Changing an antibody Fv against a PqqD family protein

The target is a PqqD family protein from an Acidobacteriota bacterium, possibly a single domain of it. All structures and changes in binding described here come from computation, not experiment.

Target sequence: MIAITPATVLRRRSDVRYRRIEGEAVVLRQSAAEVLVLNEVGASVLDLADGERSVGEWIDALAEEYEGNSITLARDVLAFAAELAEAGLLEPVAGRSEP

Starting Fv: VH: EVQLVESGGGLIQPGGSLRLSCAASGLFEIIPNMSWVRQAPGKGLEWVSVILVSGDTYYADSVKGRFTISRDNSKNTLYLQMNSLRAEDTAVYYCARILFGLVSWGQGTLVTVSS VL: DIQMTQSPSSLSASVGDRVTITCQASQDISNKLNWYQQKPGKAPKLLIYDATTLKTGVPSRFSGSGSGTDFTFTISSLQPEDIATYYCQQLYSNRHTFGQGTRLEIK

Co-folded model of the target and the binder:
Amino acid sequence: MIAITPATVLRRRSDVRYRRIEGEAVVLRQSAAEVLVLNEVGASVLDLADGERSVGEWIDALAEEYEGNSITLARDVLAFAAELAEAGLLEPVAGRSEP
Amino acid sequence: EVQLVESGGGLIQPGGSLRLSCAASGLFEIIPNMSWVRQAPGKGLEWVSVILVSGDTYYADSVKGRFTISRDNSKNTLYLQMNSLRAEDTAVYYCARILFGLVSWGQGTLVTVSS
Amino acid sequence: DIQMTQSPSSLSASVGDRVTITCQASQDISNKLNWYQQKPGKAPKLLIYDATTLKTGVPSRFSGSGSGTDFTFTISSLQPEDIATYYCQQLYSNRHTFGQGTRLEIK
Repeated sequence: MIAITPATVLRRRSDVRYRRIEGEAVVLRQSAAEVLVLNEVGASVLDLADGERSVGEWIDALAEEYEGNSITLARDVLAFAAELAEAGLLEPVAGRSEP
Repeated sequence: EVQLVESGGGLIQPGGSLRLSCAASGLFEIIPNMSWVRQAPGKGLEWVSVILVSGDTYYADSVKGRFTISRDNSKNTLYLQMNSLRAEDTAVYYCARILFGLVSWGQGTLVTVSS
Repeated sequence: DIQMTQSPSSLSASVGDRVTITCQASQDISNKLNWYQQKPGKAPKLLIYDATTLKTGVPSRFSGSGSGTDFTFTISSLQPEDIATYYCQQLYSNRHTFGQGTRLEIK
């Protein structure tokens, strides 16, 4: 597993499908035949994980929508991105990881 | 990392009931498969029950009919209702959060069933 | 239920030794097997999931191999802090059975 930093660019893996329902996301990983549900903030991360935006850009976008303790937001987003990558929902973009 | 905190353990007589709770917290709430696992003193780990994202539930034969797993997604809390408790149910009870192959554990809560 | 048979039940080894623990499933479970470390008085800790994938933050001396029915957990060079009981668990079925455990001690 690569270290996830604000410069990291991630995309949803090709076998992951999701659909927003009333702000939340119902997520299926086809290779595992398993489902999970993300709350509204987590669903926004799936939208942002497009293979073009860095995690730092996710943090900026979420800070505009979800007011709260901004000191902890970056930490929480990085940890969540790492968890989704480890769970096989997100992957780094080959040749697109930047410091 | 999501923290899981179990509660509701204690000392109970045979035939009694207890309800265990397991609370999860964090900005990014995930509704995953959730499980209860127990460990009798000096013994190995024993799977007790699972509740899937779908709401489907499964139980070990040793507890089926006596224990009920449930959850309240609005509170991000998992429950285990334990009825008709027996001495062999004495154990530390852990909740576990299952994200495909990734499993996270709570700290455990002790249930002692003794006359 | 899928039975998980873990060998050996206990093991003594010296610091620096290679340690091998096996787990055998009563039916094909693909790669749906986890390895846990548990120290006395603590919750189990996930080391390896999906048979071979090292959890982030786990030292590289730990490894897992196998698929189907036969699985192996290896510590390449035993350290004093590795004293623990180790468990395998299958997650192939919805009834997530464990092996009986292997207690690892330092000689």

Residues are numbered sequentially along each chain rather than by an antibody convention. In the starting model, the first heavy-chain loop, CDR-H1, hydrogen-bonds through its backbone to target V37 and N39 and lays F28 against the target's helices. In CDR-H3, heavy-chain R97 forms a salt bridge with target E83, and F100 lies between strand and helix residues. Light-chain Y49 and T56 hydrogen-bond to target E86. Each round is compared with the reference, the best design up to that point.

Round 1. Three heavy-chain swaps come together: F28L, I98S and L102I. F28 sits in a largely nonpolar patch of target V41, G42, V45, D76, V77 and F80, L102 touches target E86 and A87, and I98 has no steady contact. The variant comes out far behind in the prediction. It cannot be placed reliably on the target, and no single swap can be blamed.

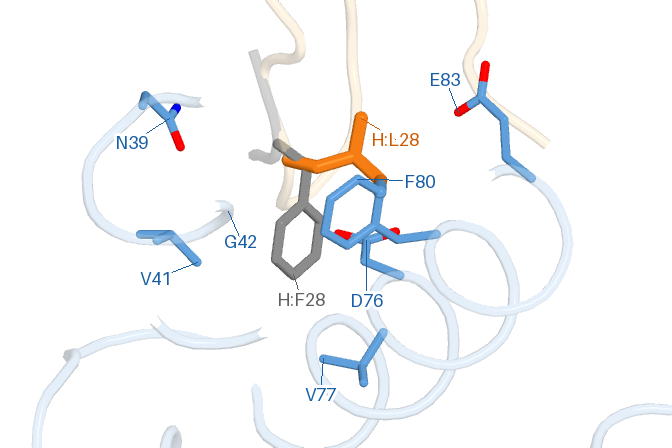
Heavy-chain F28L near target V41, V77 and F80, with the old side chain gray, the new one orange and the target blue. Throughout, dashed lines are the polar contacts of just the one model drawn; the discussion ignores those that don't recur across predictions.

Round 2. The heavy chain takes F28Y in the helical patch, I31Q beside target V37, and F100M, where the ring contacts target R29, E34, L36, A87 and L89. The prediction puts this design behind. Q31 keeps the V37 contacts, but M100 loses L89, and Y28 leaves the patch, making only a backbone hydrogen bond to target N39. The added hydroxyl may suit that nonpolar surface poorly, though the swaps are not separated.

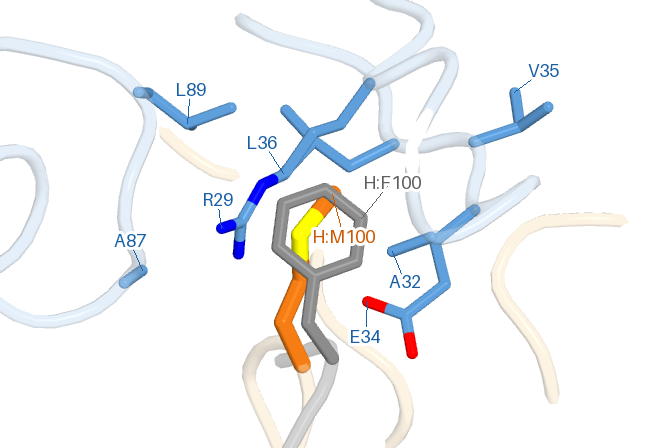
Heavy-chain F100M among target R29, E34, L36, A87 and L89.

Round 3. Heavy-chain E29K reverses the charge of a residue that rests on target N39 and pairs with its backbone. It comes out ahead in the prediction and becomes the reference. K29 keeps those contacts and adds a backbone hydrogen bond to N39. No salt bridge appears, so the gain may reflect a better-seated loop or the removal of negative charge facing an acidic target.

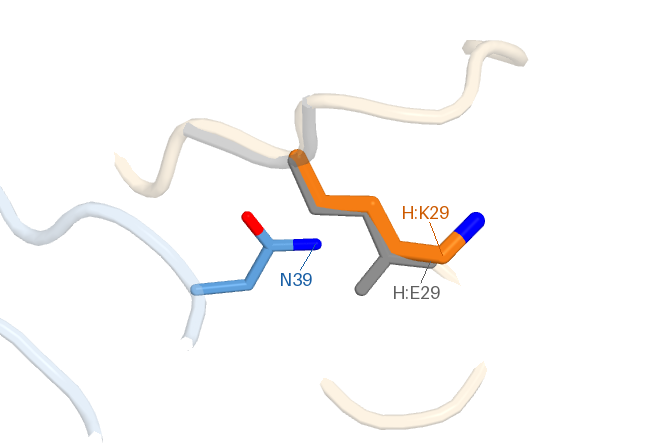
Heavy-chain E29K beside target N39.

Round 4. Heavy-chain F28V alone replaces the ring that spans the helical patch from target V41 to F80. Predicted binding falls far behind, and the model finds no dependable placement. This isolates the importance of F28: a short, branched valine, although hydrophobic, probably cannot fill the same space.

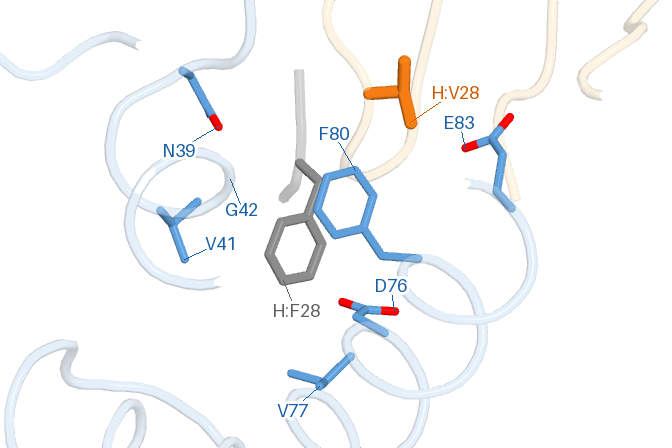
Heavy-chain F28V laid onto the earlier design's pose, near target V41, V77 and F80.

Round 5. Heavy-chain F28D puts an acid in place of the same ring, while L99V shortens a heavy-chain residue lying against target E83. The pair comes out behind in the prediction. D28 abandons the patch for a backbone bond to target N39, heavy-chain L27 loses its hold on N39 and V41, and V99 touches target L36 instead of E83. Burying a carboxylate near target D76 would be costly, which may explain the rearrangement.

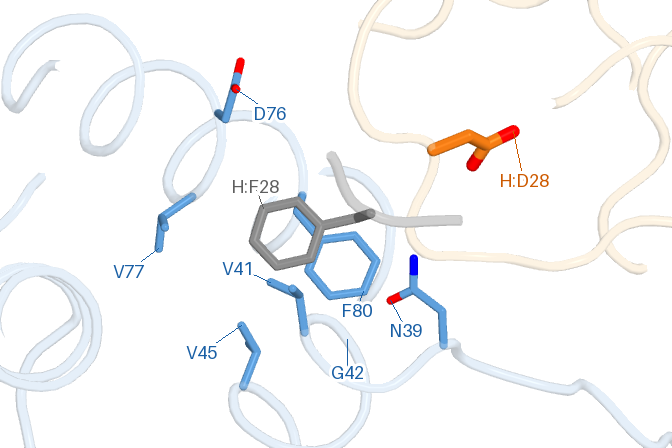
Heavy-chain F28D near target N39, V41, D76 and F80.

Round 6. Heavy-chain L99I, beside target E83, is combined with heavy-chain V103T and light-chain R95L, neither at a position with a steady target contact. The result is about level in the prediction, and the reference stands. I99 moves to target L36, while the other two remain out of contact. One packing partner may simply substitute for another.

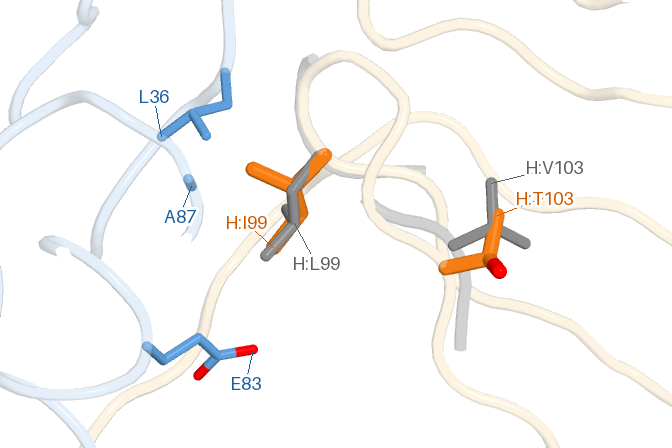
Heavy-chain L99I and V103T, with target L36, E83 and A87.

Round 7. Heavy-chain F28N changes the ring in the helical patch, and light-chain L54M changes a residue that grazes target E86. This variant lands far behind in the prediction. M54 stays marginal, while N28 keeps only a backbone bond to target N39, and heavy-chain L27 and K29 each lose a bond to that residue. Heavy-chain K29 moves onto target V41 and F80, apparently a poor substitute for the ring.

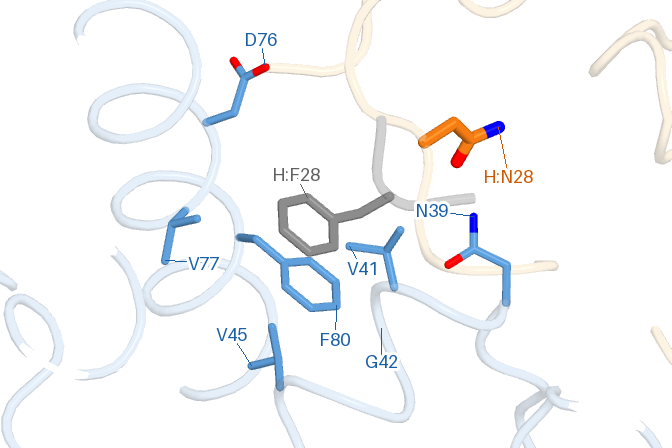
Heavy-chain F28N near target N39, V41 and F80.

Round 8. The heavy-chain swaps are L27K and I30L. L27 bonds to target N39 and covers V41, while I30 rests on target L36, L38 and F80. In the prediction they come out behind. K27 only brushes the target, and L30 no longer reaches F80. Either loss of nonpolar packing could be responsible, and new contacts from heavy-chain L99 to target L36 and A87 do not make up for it.

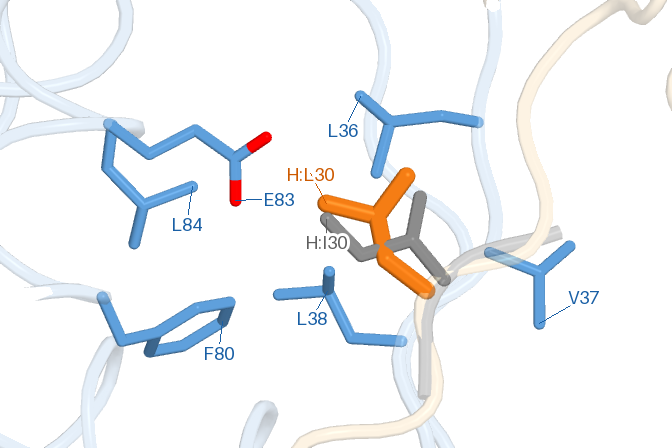
Heavy-chain I30L near target L36, L38 and F80.

Round 9. Heavy-chain L99S puts a small polar residue where leucine lies against target E83. The swap comes out behind in the prediction. S99 makes only glancing contact with target E34, V35 and L36, and heavy-chain L102 slides from target E86 to E83. Given the tolerance of isoleucine in round 6, this position seems to need nonpolar bulk more than one exact shape.

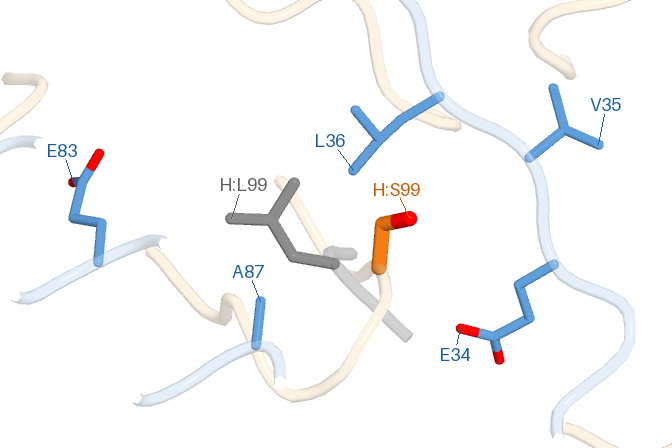
Heavy-chain L99S with target E34, L36 and E83.

Round 10. Heavy-chain I30Y, I31P and F100Y alter, respectively, the packing on target L36, L38 and F80, the backbone pairing with target V37, and the ring near target R29 and L89. The design falls far behind in the prediction, with no trustworthy binding arrangement. Proline lacks the amide hydrogen that such pairing can require, and either tyrosine could crowd its site, but these explanations cannot be told apart.

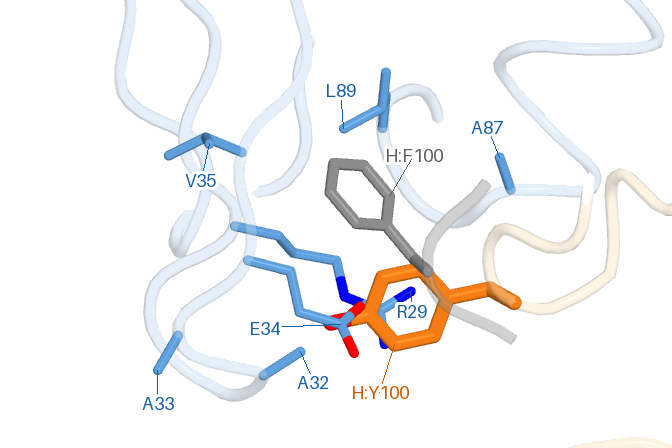
Heavy-chain F100Y laid onto the earlier design's pose, near target R29, E34, A87 and L89.

Round 11. Heavy-chain F28H, K29L and L102R change residues on the helical patch, on target N39, and on target E86 and A87, in that order. The prediction leaves them far behind. The whole pose shifts: H28 leaves the patch, L29 takes over target V41, G42 and F80, and R102 hardly reaches the nearby glutamates. A positive charge near acidic residues evidently does not guarantee a salt bridge.

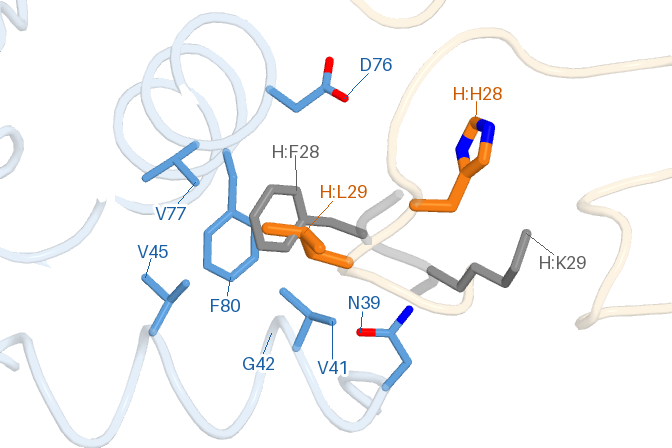
Heavy-chain K29L and F28H near target N39, V41, G42 and F80.

Round 12. Heavy-chain F28P, at the helical patch, accompanies light-chain K55R and T56Y. K55 skims target E86, and T56 hydrogen-bonds to it. The combination comes out far behind in the prediction and yields no settled pose. Losing the ring could suffice, as in round 4, although disturbing the E86 bonds may add to the cost.

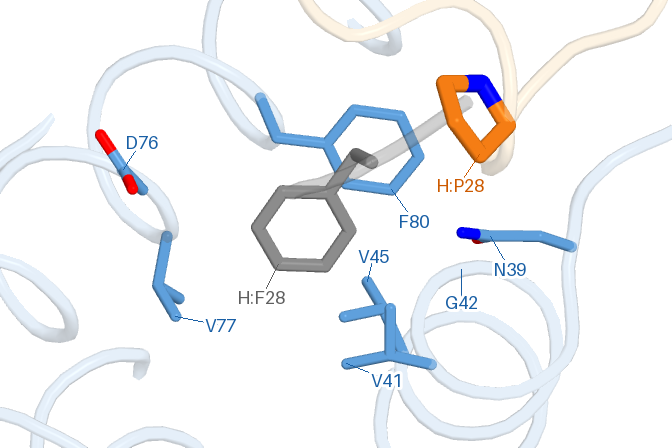
Heavy-chain F28P laid onto the earlier design's pose, near target V41, V77 and F80.

Round 13. Heavy-chain P32A, at a residue just touching target L36, joins heavy-chain L99I, by target E83, and light-chain R95L, which has no steady contact. Together they come out far ahead in the prediction, and all three enter the reference. A32 still makes little contact, I99 lies on target L36, and heavy-chain F100 gains a backbone hydrogen bond to target E34. Removing proline may let the loops settle better. The other two swaps gave no gain in round 6, which points toward P32A, but V103T was also present there, so the credit remains uncertain.

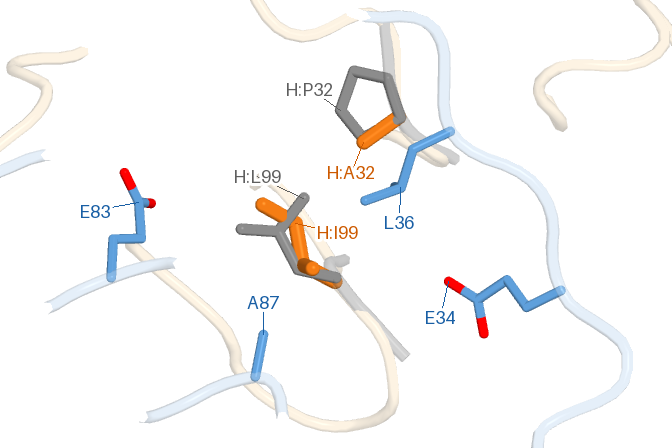
Heavy-chain L99I and P32A near target E34, L36 and E83.

Round 14. The heavy chain receives F28L in the helical patch, I31S on target V37, and I98V at the fringe of target E34. The variant finishes far behind in the prediction. All three new residues keep their predecessors' partners, so their contacts do not explain the drop. Smaller side chains may fit less snugly, and elsewhere heavy-chain L27 loses target V41 and heavy-chain F100 loses target A87.

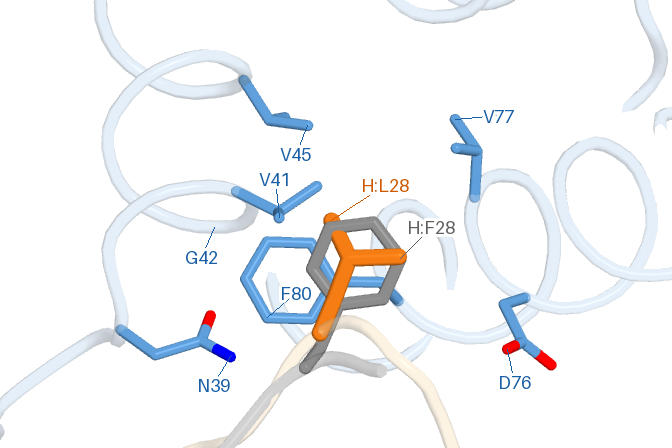
Heavy-chain F28L against target V41, V45, V77 and F80.

Round 15. Heavy-chain K29I replaces the lysine bonded to target N39, and heavy-chain A32P restores proline at the edge of target L36. This pair comes out far behind in the prediction. I29 loses the extra N39 bond and spreads onto target V41 and F80, while heavy-chain F28 loses V41 and G42. P32 has no steady contact. Isoleucine may compete with the ring for the patch, and proline may undo the gain of round 13.

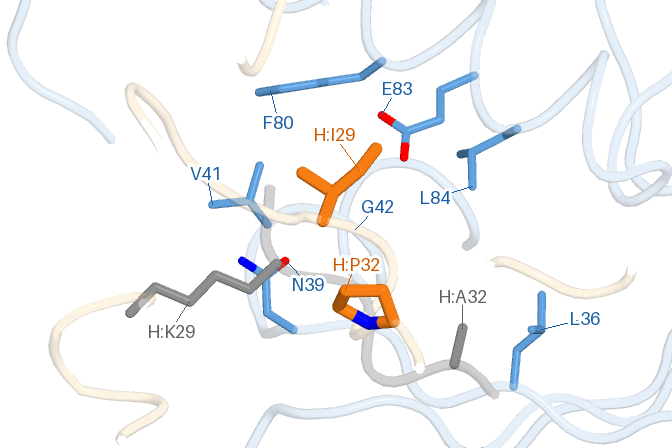
Heavy-chain K29I and A32P, with target L36, N39, V41 and F80.

Round 16. Heavy-chain I98K changes a residue that only brushes target E34, and heavy-chain I99L returns leucine to a position resting on target L36. The design moves ahead in the prediction, and both swaps are carried forward. K98 forms a salt bridge with E34, and L99 spans target L36, E83 and A87. Charge pairing and broader packing are both plausible contributors.

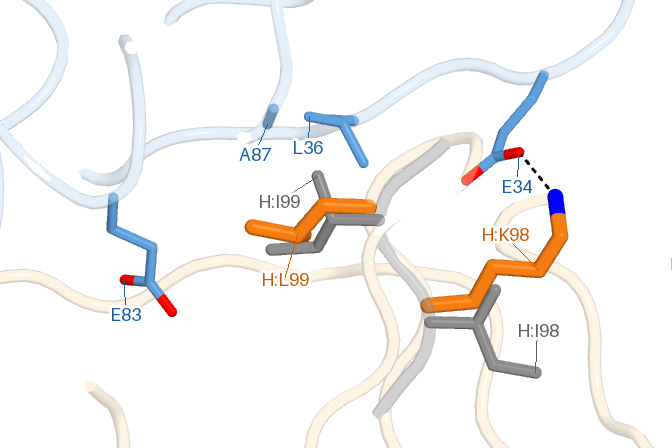
Heavy-chain I99L and I98K with target E34, L36, E83 and A87.

Round 17. Heavy-chain V53I enlarges a residue on target V35, and light-chain K55H changes one at the margin of target E86. The pair comes out behind in the prediction. I53 extends to target L36 and V37, and H55 hydrogen-bonds to E86, but light-chain Y49 loses a bond to that glutamate. The histidine may merely displace a better partner, and the added contacts bring no predicted benefit.

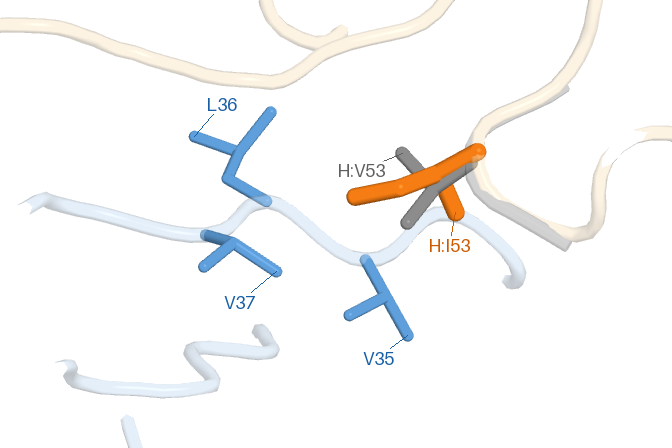
Heavy-chain V53I along target V35, L36 and V37.

The best design is therefore that of round 16, which is far ahead of the start in predicted binding and has a confidently modelled interface. It carries heavy-chain E29K, P32A and I98K and light-chain R95L.

Final Fv: VH: EVQLVESGGGLIQPGGSLRLSCAASGLFKIIANMSWVRQAPGKGLEWVSVILVSGDTYYADSVKGRFTISRDNSKNTLYLQMNSLRAEDTAVYYCARKLFGLVSWGQGTLVTVSS VL: DIQMTQSPSSLSASVGDRVTITCQASQDISNKLNWYQQKPGKAPKLLIYDATTLKTGVPSRFSGSGSGTDFTFTISSLQPEDIATYYCQQLYSNLHTFGQGTRLEIK

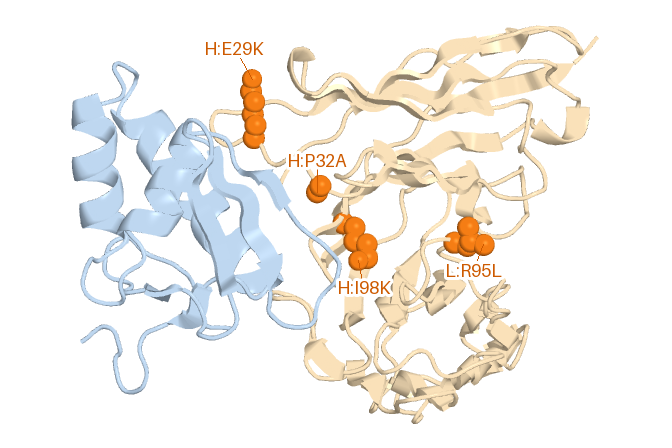
The final complex, with the target pale blue, the binder pale orange and side chains that differ from the start as orange spheres.

Against this target, the predictions favor phenylalanine at heavy-chain 28, filling the patch around target V41, V45, V77 and F80. Every design that replaces it falls behind, though only valine is tested alone. Around it, they favor a heavy-chain loop whose backbone pairs with target V37 and N39, with nonpolar L27 and I30, lysine at 29 and probably alanine rather than proline at 32.

In CDR-H3, the favored design offers positive charges from heavy-chain R97 and K98 to target E83 and E34, nonpolar bulk at 99, and F100 and L102 for packing around target L36, A87 and L89. Light-chain Y49 and T56 supply hydrogen bonds to target E86. The predictions argue against smaller or polar residues at heavy-chain 28 and serine at 99. Less certainly, they also disfavor hydrophobic residues at heavy-chain 29 that intrude on the ring's patch, and new contacts that displace existing ones.